# Reading an antibody interface with a Lokiarchaeota RNA methyltransferase, mutant by mutant

The target is an RNA methyltransferase from Candidatus Lokiarchaeota archaeon.

Target sequence: MKVSLENFDLIITCPRFRERDASAEATYFLAEIGDEEVKVEPIGIPGLLYSKTKLGAFNVIEKLKDYIEDNLVFFEYTLRYIPIEIVVNSTIDNIVEVVDKLKDKIDEEETFRITIEKRHTHIDRNELIDEAAKCVKREVDLDNPDKIILIEIVGDKTGISIIEEGDIISIPILKREEEDIEEEDILPY

Starting antibody Fv, with VH and VL each numbered sequentially: VH: EVQLVESGGGLVQPGGSLKLSCAASGFSITDAWIHWVRQASGKGLEWVGRIKSKSDNYATAYAASMRGRLTISRDDSKNTAFLQMNSLKSDDTAMYYCVIDGSFELDQWGQGTLVTVSS VL: DIVMTQSPLSLSVTPGEPASISCRSSQSLLYLPFITRLEWYLQKPGQSPQPLIYLVRFRASGVPDRFSGSGSGTDFTLKIIRVEAEDAGTYYCMQSLQDPYTFGQGTRLEIK

Backbone model:
């Protein structure tokens, strides 16, 4: 049976048409770091998977980073691992209410940025940014924020997190960084 | 309530044709692959074939013993899949299950519909 | 076609005792370094099959933790730690590595 979208704390991205391979890969790796009962399932939008973890979103990210140190080469189909704190129905009012609830995770002297990923929605991006920014009352820094208000809109459901830059795992970025450290390596293709 | 219900089974003569239906309710089949699995009385399970989702261009596959005699199709707008069987033989007599493949395993099975091929 | 061979084909177990069912494939079911396409299904008397284990070792939804799967390559095992009366039925392994998907012959588990 399909896991309910209402209850996720992790979004995982993959190449289009590789969702089943990426689901199996992610499920295996989450089991390796301690969640033997999780399923990572396609959302029904190309390139997107989701799960509800026992470990909690940020703990998953921390443990997965440790696992990746020795196992990066085995990540073939999953691209990004994105932690989600709260899921609501996709309306500006609901999203802003969550941002207001989470804003205390941004210290008064910290700067922030709002990052929105929209999928299958009519929500106006500029209106959402304006309304969400009104309630935060911190300084904006679009280039080097201390915190990011992440808004992941997936049709009728939206995931929201307060994160730092390194809280999203990007396998392609990590593989490029590993290549830079090895110097002089040139991929055949 | 999640249900998967086959219909269209019955008694048919050898050489005849039969079209089975598989109707889903309580969930959408749009992103799922749909399999047909059969079981002769007192025997094991035999995979018959599969149709993939729209994102996989509805690609089909069939067991070798059934190739050329079967067509699996789906109508996502009616939340229904179909198994057209032609040139039926007596050893096609079995319970036919419609099965949803939700990415990891064959997770939702219908109750089955009985096909009897007898003269 | 990949041939799946189960043993034993029939098993009678006292409630509370362990059970173990073997499945062997005619070729490796390894798809990726850590992904092996081997599944287990249970058909209780008079019922449709239901999923039990996927990817060798992960329990399907609602499956009690007394069920476990293990194995690699071509050799796989389903274990039941303490058999209960409700576990009676026929167990099938299946490969989903390549078309056509193929099942083992089944193992009938009876409770004494």

Every structure and every effect on binding described here is computed, and none has been measured.

## CDR-H1 and the VL surface

The first mutant is VH W33N, which replaces a large aromatic side chain in CDR-H1 with a small amide. The starting antibody has no reliable placement on the target, so VH Trp33 has no partners to name. The mutant ranks worse and is just as hard to place. Losing a broad packing surface may be the cost, and the starting design remains the parent sequence.

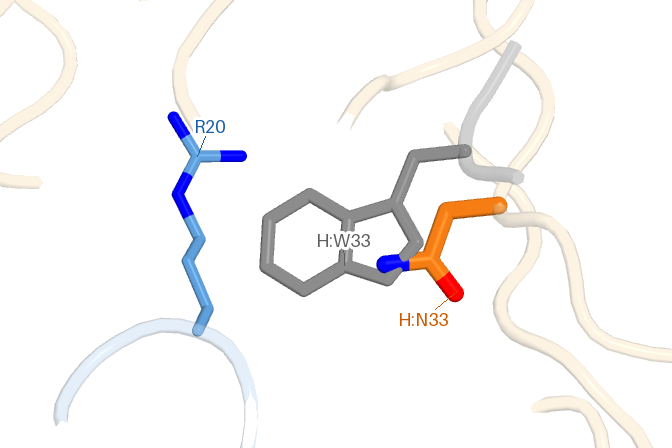
VH W33N is shown beside target Arg20, with the old side chain in gray, the new one in orange and the target in blue. Here and below, any dashes link polar atoms that lie close in one sampled model; some don't hold up in repeat predictions, and the text doesn't count them.

VL I35N puts an amide in place of a branched hydrophobic residue in CDR-L1, whose contacts are likewise undefined. By the model, this antibody is less likely to bind. No clear pose emerges, so a preference for a nonpolar side chain here is only an inference.

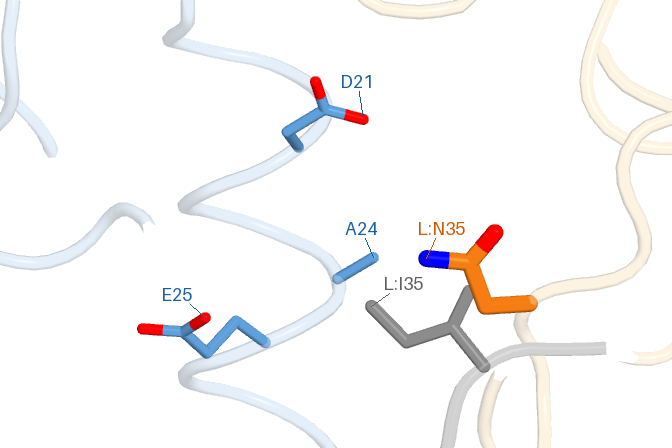
VL I35N appears with target Asp21, Ala24 and Glu25.

In CDR-L2, VL L55Y exchanges a leucine with no assignable partners for a larger aromatic ring. It ranks worse than the parent sequence. The docking stays uncertain, leaving open whether the bulk or the hydroxyl is responsible.

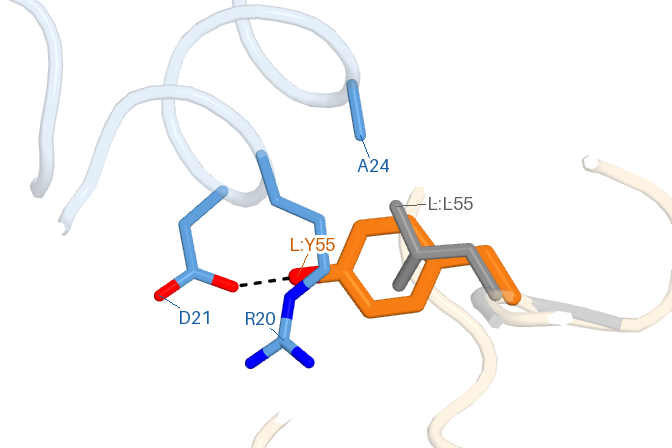
VL L55Y is drawn near target Arg20, Asp21 and Ala24, with the old binder overlaid on the new pose.

VL L32T makes a CDR-L1 leucine, also without known contacts, smaller and more polar. The ranking gets worse. Threonine branches close to the backbone and could alter the loop's shape, but there is no dependable complex to check that against.

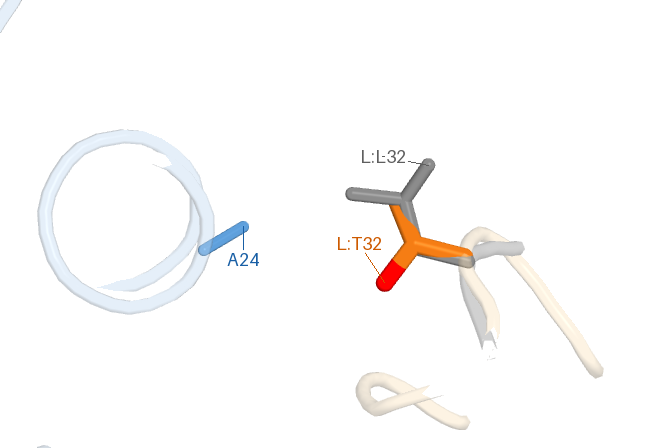
VL L32T is shown by target Ala24, with the old binder superimposed on the new pose.

VL Y54R + F58L changes a framework tyrosine to arginine and a CDR-L2 phenylalanine to leucine. Neither ring has an established partner at this stage. The model rates the double mutant as less likely to bind. It still cannot be placed reliably, and the effects of the two mutations cannot be separated.

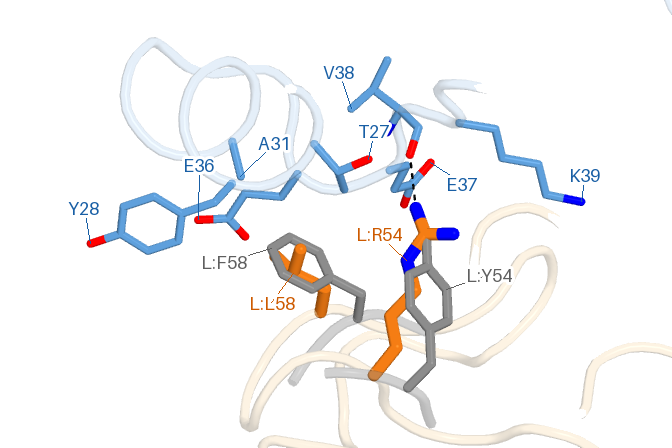
VL Y54R + F58L is shown with target Thr27, Tyr28, Ala31 and the stretch from Glu36 to Lys39.

## The base of CDR-H3 and the VL framework

VH D107R reverses a charge near the end of CDR-H3, where the aspartate's contacts are unknown. The mutant ranks about the same and is not kept. Its binding mode is unresolved too, so this says little about which charge suits the position.

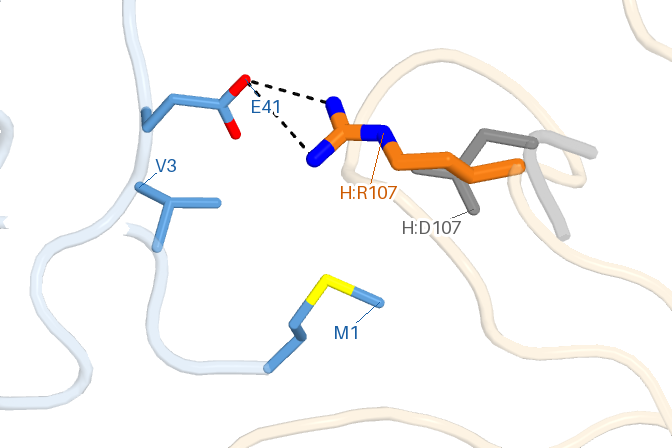
VH D107R appears alongside target Met1, Val3 and Glu41.

VL Y54Q changes the framework tyrosine alone, still with no defined partner, to glutamine. Binding becomes less likely, by the model, and the pose remains unsettled. Both mutants lacking this ring fall behind, which suggests that it is useful, although the earlier one also changes VL Phe58.

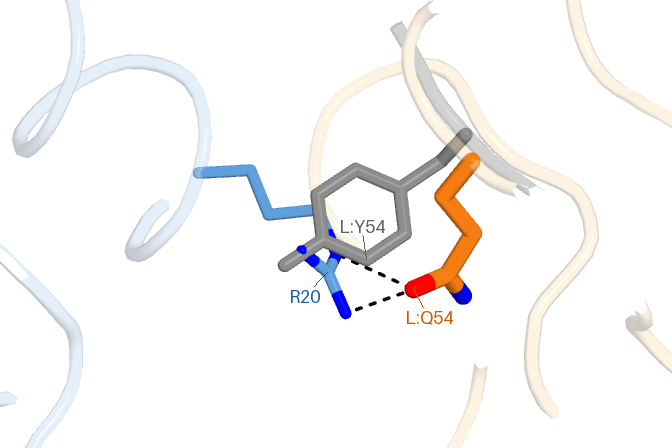
VL Y54Q is drawn with target Arg20, the old binder being laid over the new pose.

## CDR-H2 and CDR-H1, with a position in CDR-L2

VH S55L replaces a small polar residue in CDR-H2 with a hydrophobic one. Like the rest of the starting antibody, the serine has no trustworthy contacts. This mutant ranks far better and becomes the parent sequence.

The antibody now has a defined pose, in which VH Leu55 rests against target Glu19 and Pro46. A proline ring and the methylene groups of a glutamate both offer nonpolar surface that leucine can cover and serine hardly can. That patch probably helps the model settle on one orientation.

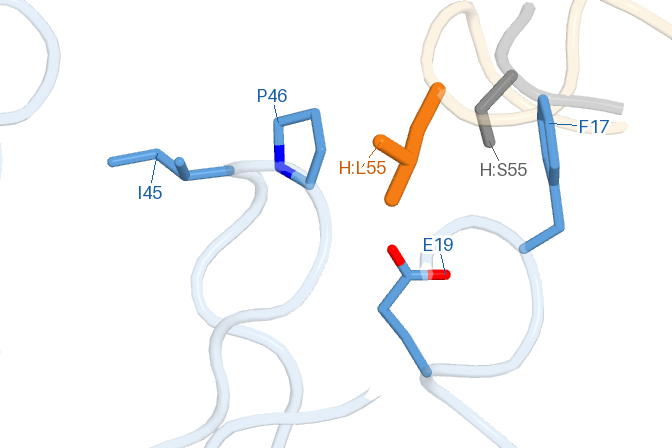
VH S55L is shown among target Phe17, Glu19, Ile45 and Pro46.

The next mutant combines VH D31V + VL V56F. In CDR-H1, VH Asp31 only grazes target Arg20, Ile43 and Gly44, while VL Val56 in CDR-L2 has no consistent contact. The pair is more likely to bind, by the model, and both mutations are carried forward.

VH Val31 brushes the same residues, VL Phe56 finds no steady partner, and VL Phe34 loses its packing against target Phe29. These contacts do not explain the gain. Valine may be easier to bury beside target Ile43 than a carboxylate, but neither mutation is tested alone, so neither can take the credit.

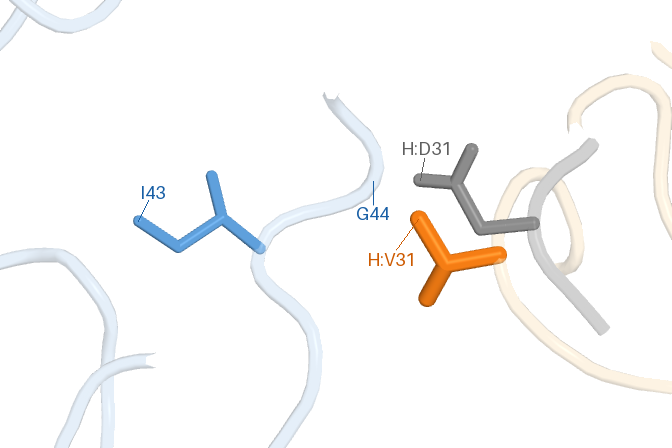
VH D31V is shown next to target Ile43 and Gly44.

VH L55E puts a negative charge where the leucine now lies against target Gly44 and Pro46. The result ranks worse, so leucine stays.

VH Glu55 packs against target Phe17 instead and sits close to the like charge of target Glu19. Repulsion and the loss of the proline contact are plausible causes, consistent with leucine also outranking serine. Other changes look helpful but evidently do not compensate: VL Arg57 gains a salt bridge to target Glu36, VL Phe34 and Ile35 meet target Phe29 and Glu25 respectively, and VH Asp56 is no longer close to target Glu19.

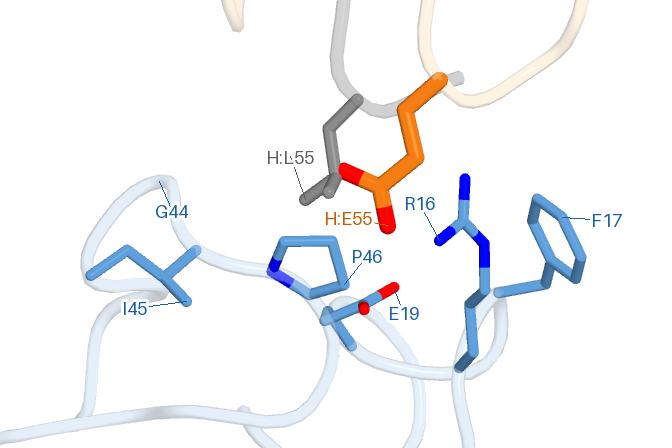
VH L55E appears with target Arg16, Phe17, Glu19 and the loop from Gly44 to Pro46.

## CDR-H3 near target Lys39 and Arg20

VH E105Y substitutes tyrosine for a CDR-H3 glutamate that forms a salt bridge with target Lys39. The model finds this mutant more likely to bind, and it takes over as the parent sequence.

The tyrosine makes only glancing contact with target Lys39, but its neighbors rearrange. VH Ser103 gains a hydrogen bond to target Glu41, and VH Phe104 trades target Thr27 and Lys39 for Glu19 and Arg20. VH Asp101 gives up a backbone hydrogen bond to target Arg20, though it has a salt bridge to that residue afterwards. The benefit seems to come from how the whole loop sits. A surface salt bridge can be worth little, since both charges are already well solvated by water.

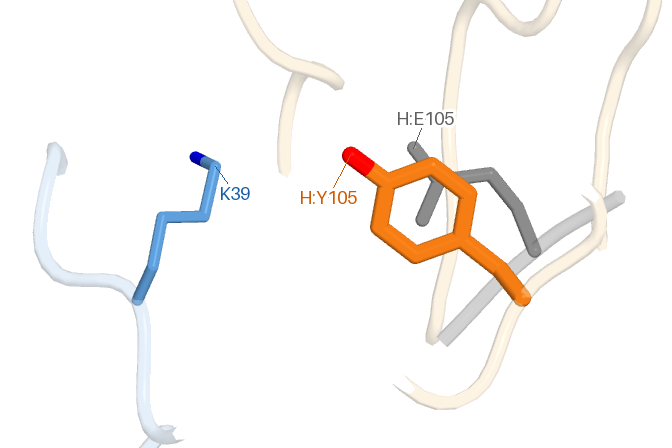
VH E105Y is drawn beside target Lys39.

VH D101E keeps the charge of the aspartate paired with target Arg20 and lengthens the side chain by one methylene. It ranks far worse.

The salt bridge survives, but VH Leu55 loses a backbone hydrogen bond to target Arg16, and VH Phe104 comes away from target Glu19 and Pro42. VL Arg37 also ends up near the like charge of target Arg20. A new hydrogen bond from VL Tyr31 to target Asp21 and packing of VL Ile35 against target Glu25 do not make up for this. The likely lesson is that a longer acid can preserve an ion pair while displacing the contacts around it.

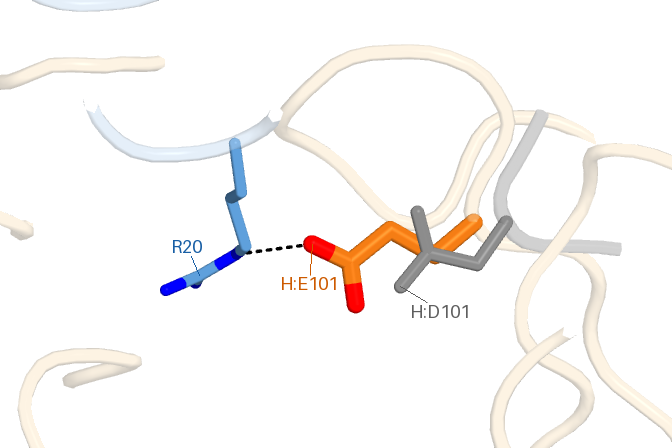
VH D101E is shown with target Arg20.

## CDR-L1 and the VH loops

VL T36I makes a CDR-L1 threonine with no regular target contact more hydrophobic. The ranking is essentially unchanged, and the parent sequence keeps threonine. VL Ile36 does form a backbone hydrogen bond with target Tyr28. An isoleucine side chain cannot hydrogen bond, so this probably reflects a small shift of the loop with little net value.

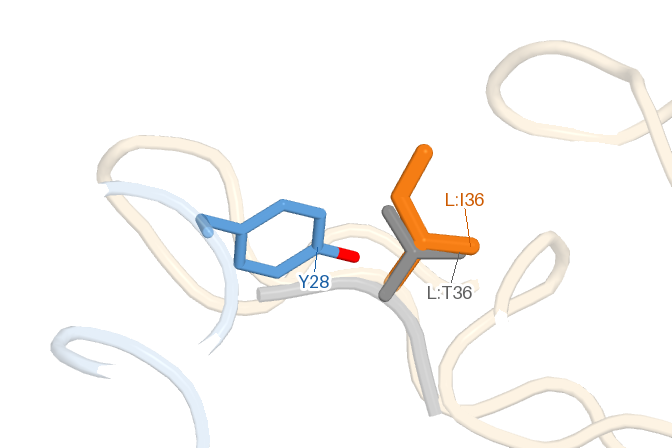
VL T36I appears next to target Tyr28.

VH S28T + D101E joins a mutation at a CDR-H1 serine that has no stable contact with the lengthening of the aspartate that bridges to target Arg20. By the model, the combination is far less likely to bind.

VH Thr28 picks up no partner, and VH Glu101 now only skims target Arg20. VH Phe104 leaves target Glu19 and Arg20 and meets Val40, while the bond between VH Leu55 and target Arg16 disappears again. Since VH D101E causes a large drop alone, it is probably responsible here as well.

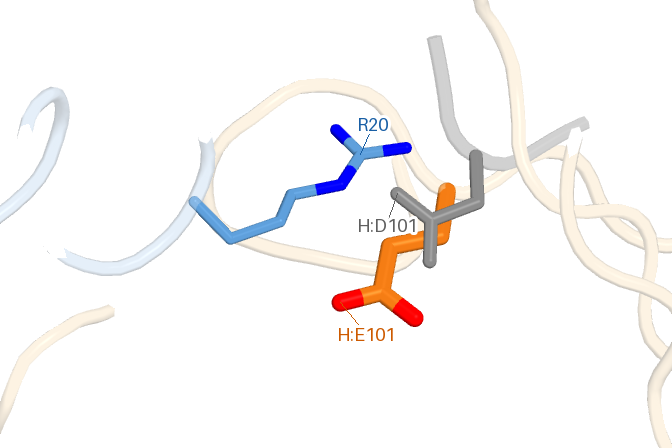
The VH D101E mutation of the double mutant is drawn with target Arg20.

VL L32G removes the side chain of a CDR-L1 leucine that makes a backbone hydrogen bond with target Tyr77. This mutant ranks level with the parent sequence and is not adopted. The glycine has no persistent contact, so the bond appears dispensable. Threonine at this position ranks worse in the starting antibody, which could reflect its branching or the different background more than any need for leucine.

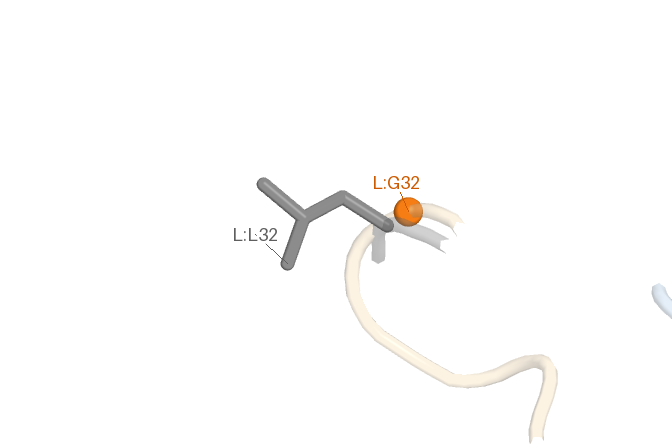
VL L32G is shown with no target residue near enough to draw.

In CDR-H2, VH D56E lengthens an aspartate that lightly touches target Phe17. The model considers it about as likely to bind, and aspartate is retained. The glutamate makes the same faint contact, while VH Leu55 loses its backbone hydrogen bond to target Arg16. Losing that bond costs nothing obvious here, so it is unlikely to explain the VH D101E results by itself.

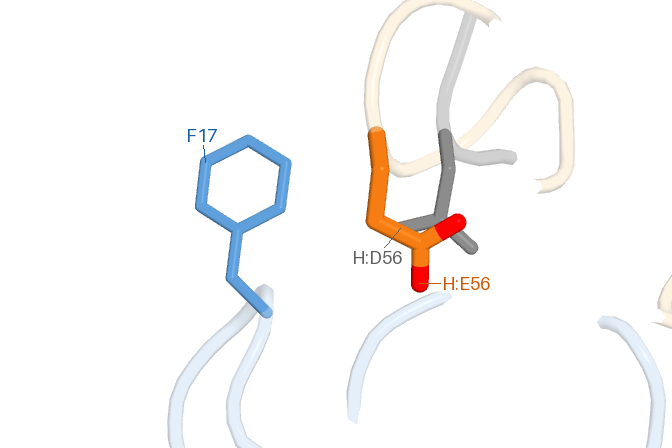
VH D56E is shown beside target Phe17.

VH D101M replaces the CDR-H3 aspartate that pairs with target Arg20 with a longer, uncharged side chain. It ranks worse, although the drop is smaller than with glutamate.

VH Met101 has a backbone hydrogen bond to target Arg20 in place of the salt bridge, and VH Ser103 gains one too. VH Leu55 exchanges its bond to target Arg16 for packing against Glu19, while VH Phe104 leaves target Glu19 and Arg20 and meets Ala24. Because a neutral residue does less harm than a longer acid, charge alone cannot account for the preference. Every replacement here separates VH Phe104 from target Glu19, suggesting that aspartate's short reach helps position the loop.

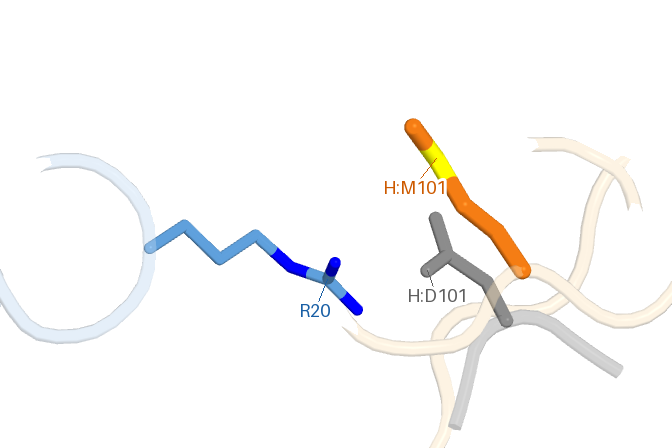
VH D101M appears with target Arg20.

## The interface as a whole

The best design carries VH D31V + S55L + E105Y and VL V56F. It ranks far better than the starting antibody and has a confidently predicted interface.

Its sequence is: VH: EVQLVESGGGLVQPGGSLKLSCAASGFSITVAWIHWVRQASGKGLEWVGRIKSKLDNYATAYAASMRGRLTISRDDSKNTAFLQMNSLKSDDTAMYYCVIDGSFYLDQWGQGTLVTVSS VL: DIVMTQSPLSLSVTPGEPASISCRSSQSLLYLPFITRLEWYLQKPGQSPQPLIYLFRFRASGVPDRFSGSGSGTDFTLKIIRVEAEDAGTYYCMQSLQDPYTFGQGTRLEIK

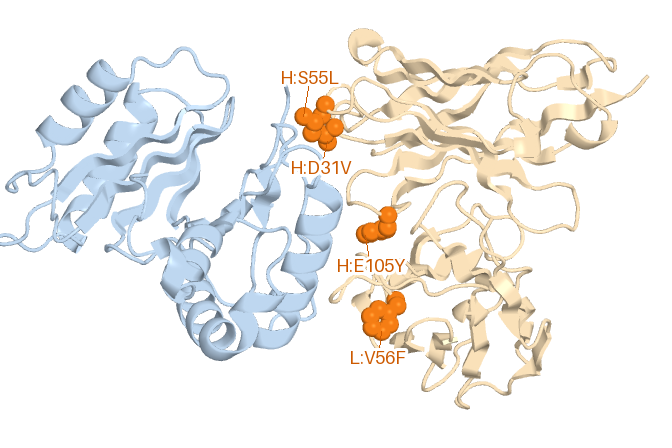
The whole complex is shown with the target in pale blue, the antibody in pale orange and the side chains that differ from the start as orange spheres.

The predictions favor a binder that surrounds target Arg20. VH Asp101 supplies a short acid for the salt bridge, VH Trp33 lays an aromatic surface against the arginine, and VL Arg37 hydrogen bonds to its backbone while pairing with target Asp21. The ring of VH Phe104 reaches from target Glu19, Arg20 and Ser23 across to Glu41, Pro42 and Leu49, with the small polar VH Ser103 bonding to target Glu41. Nearby, the model prefers hydrophobic leucine at VH 55, against target Pro46, and tyrosine over glutamate at VH 105.

On the VL side, the modelled contacts are largely aromatic and aliphatic. VL Tyr31, Pro33, Phe34 and Ile35 cover a surface that includes target Asp21, Ala24, Tyr28, Phe29, Phe74 and Tyr77. VL Leu55 and Phe58 lie along the helix around target Thr27, and VL Tyr54 rests on target Lys39. VL Arg57 and Arg59 complement target Glu32 and Glu37, though no mutant tests those pairs.

The predictions argue against a longer side chain at VH 101, even one of the same charge, and against an acid at VH 55 beside target Glu19. Less certainly, since the evidence comes from poorly placed complexes, they disfavor polar replacements for VH Trp33, VL Ile35 and VL Tyr54, threonine at VL 32 and tyrosine at VL 55. Above all, they favor keeping the short aspartate against target Arg20 and building close nonpolar packing around it.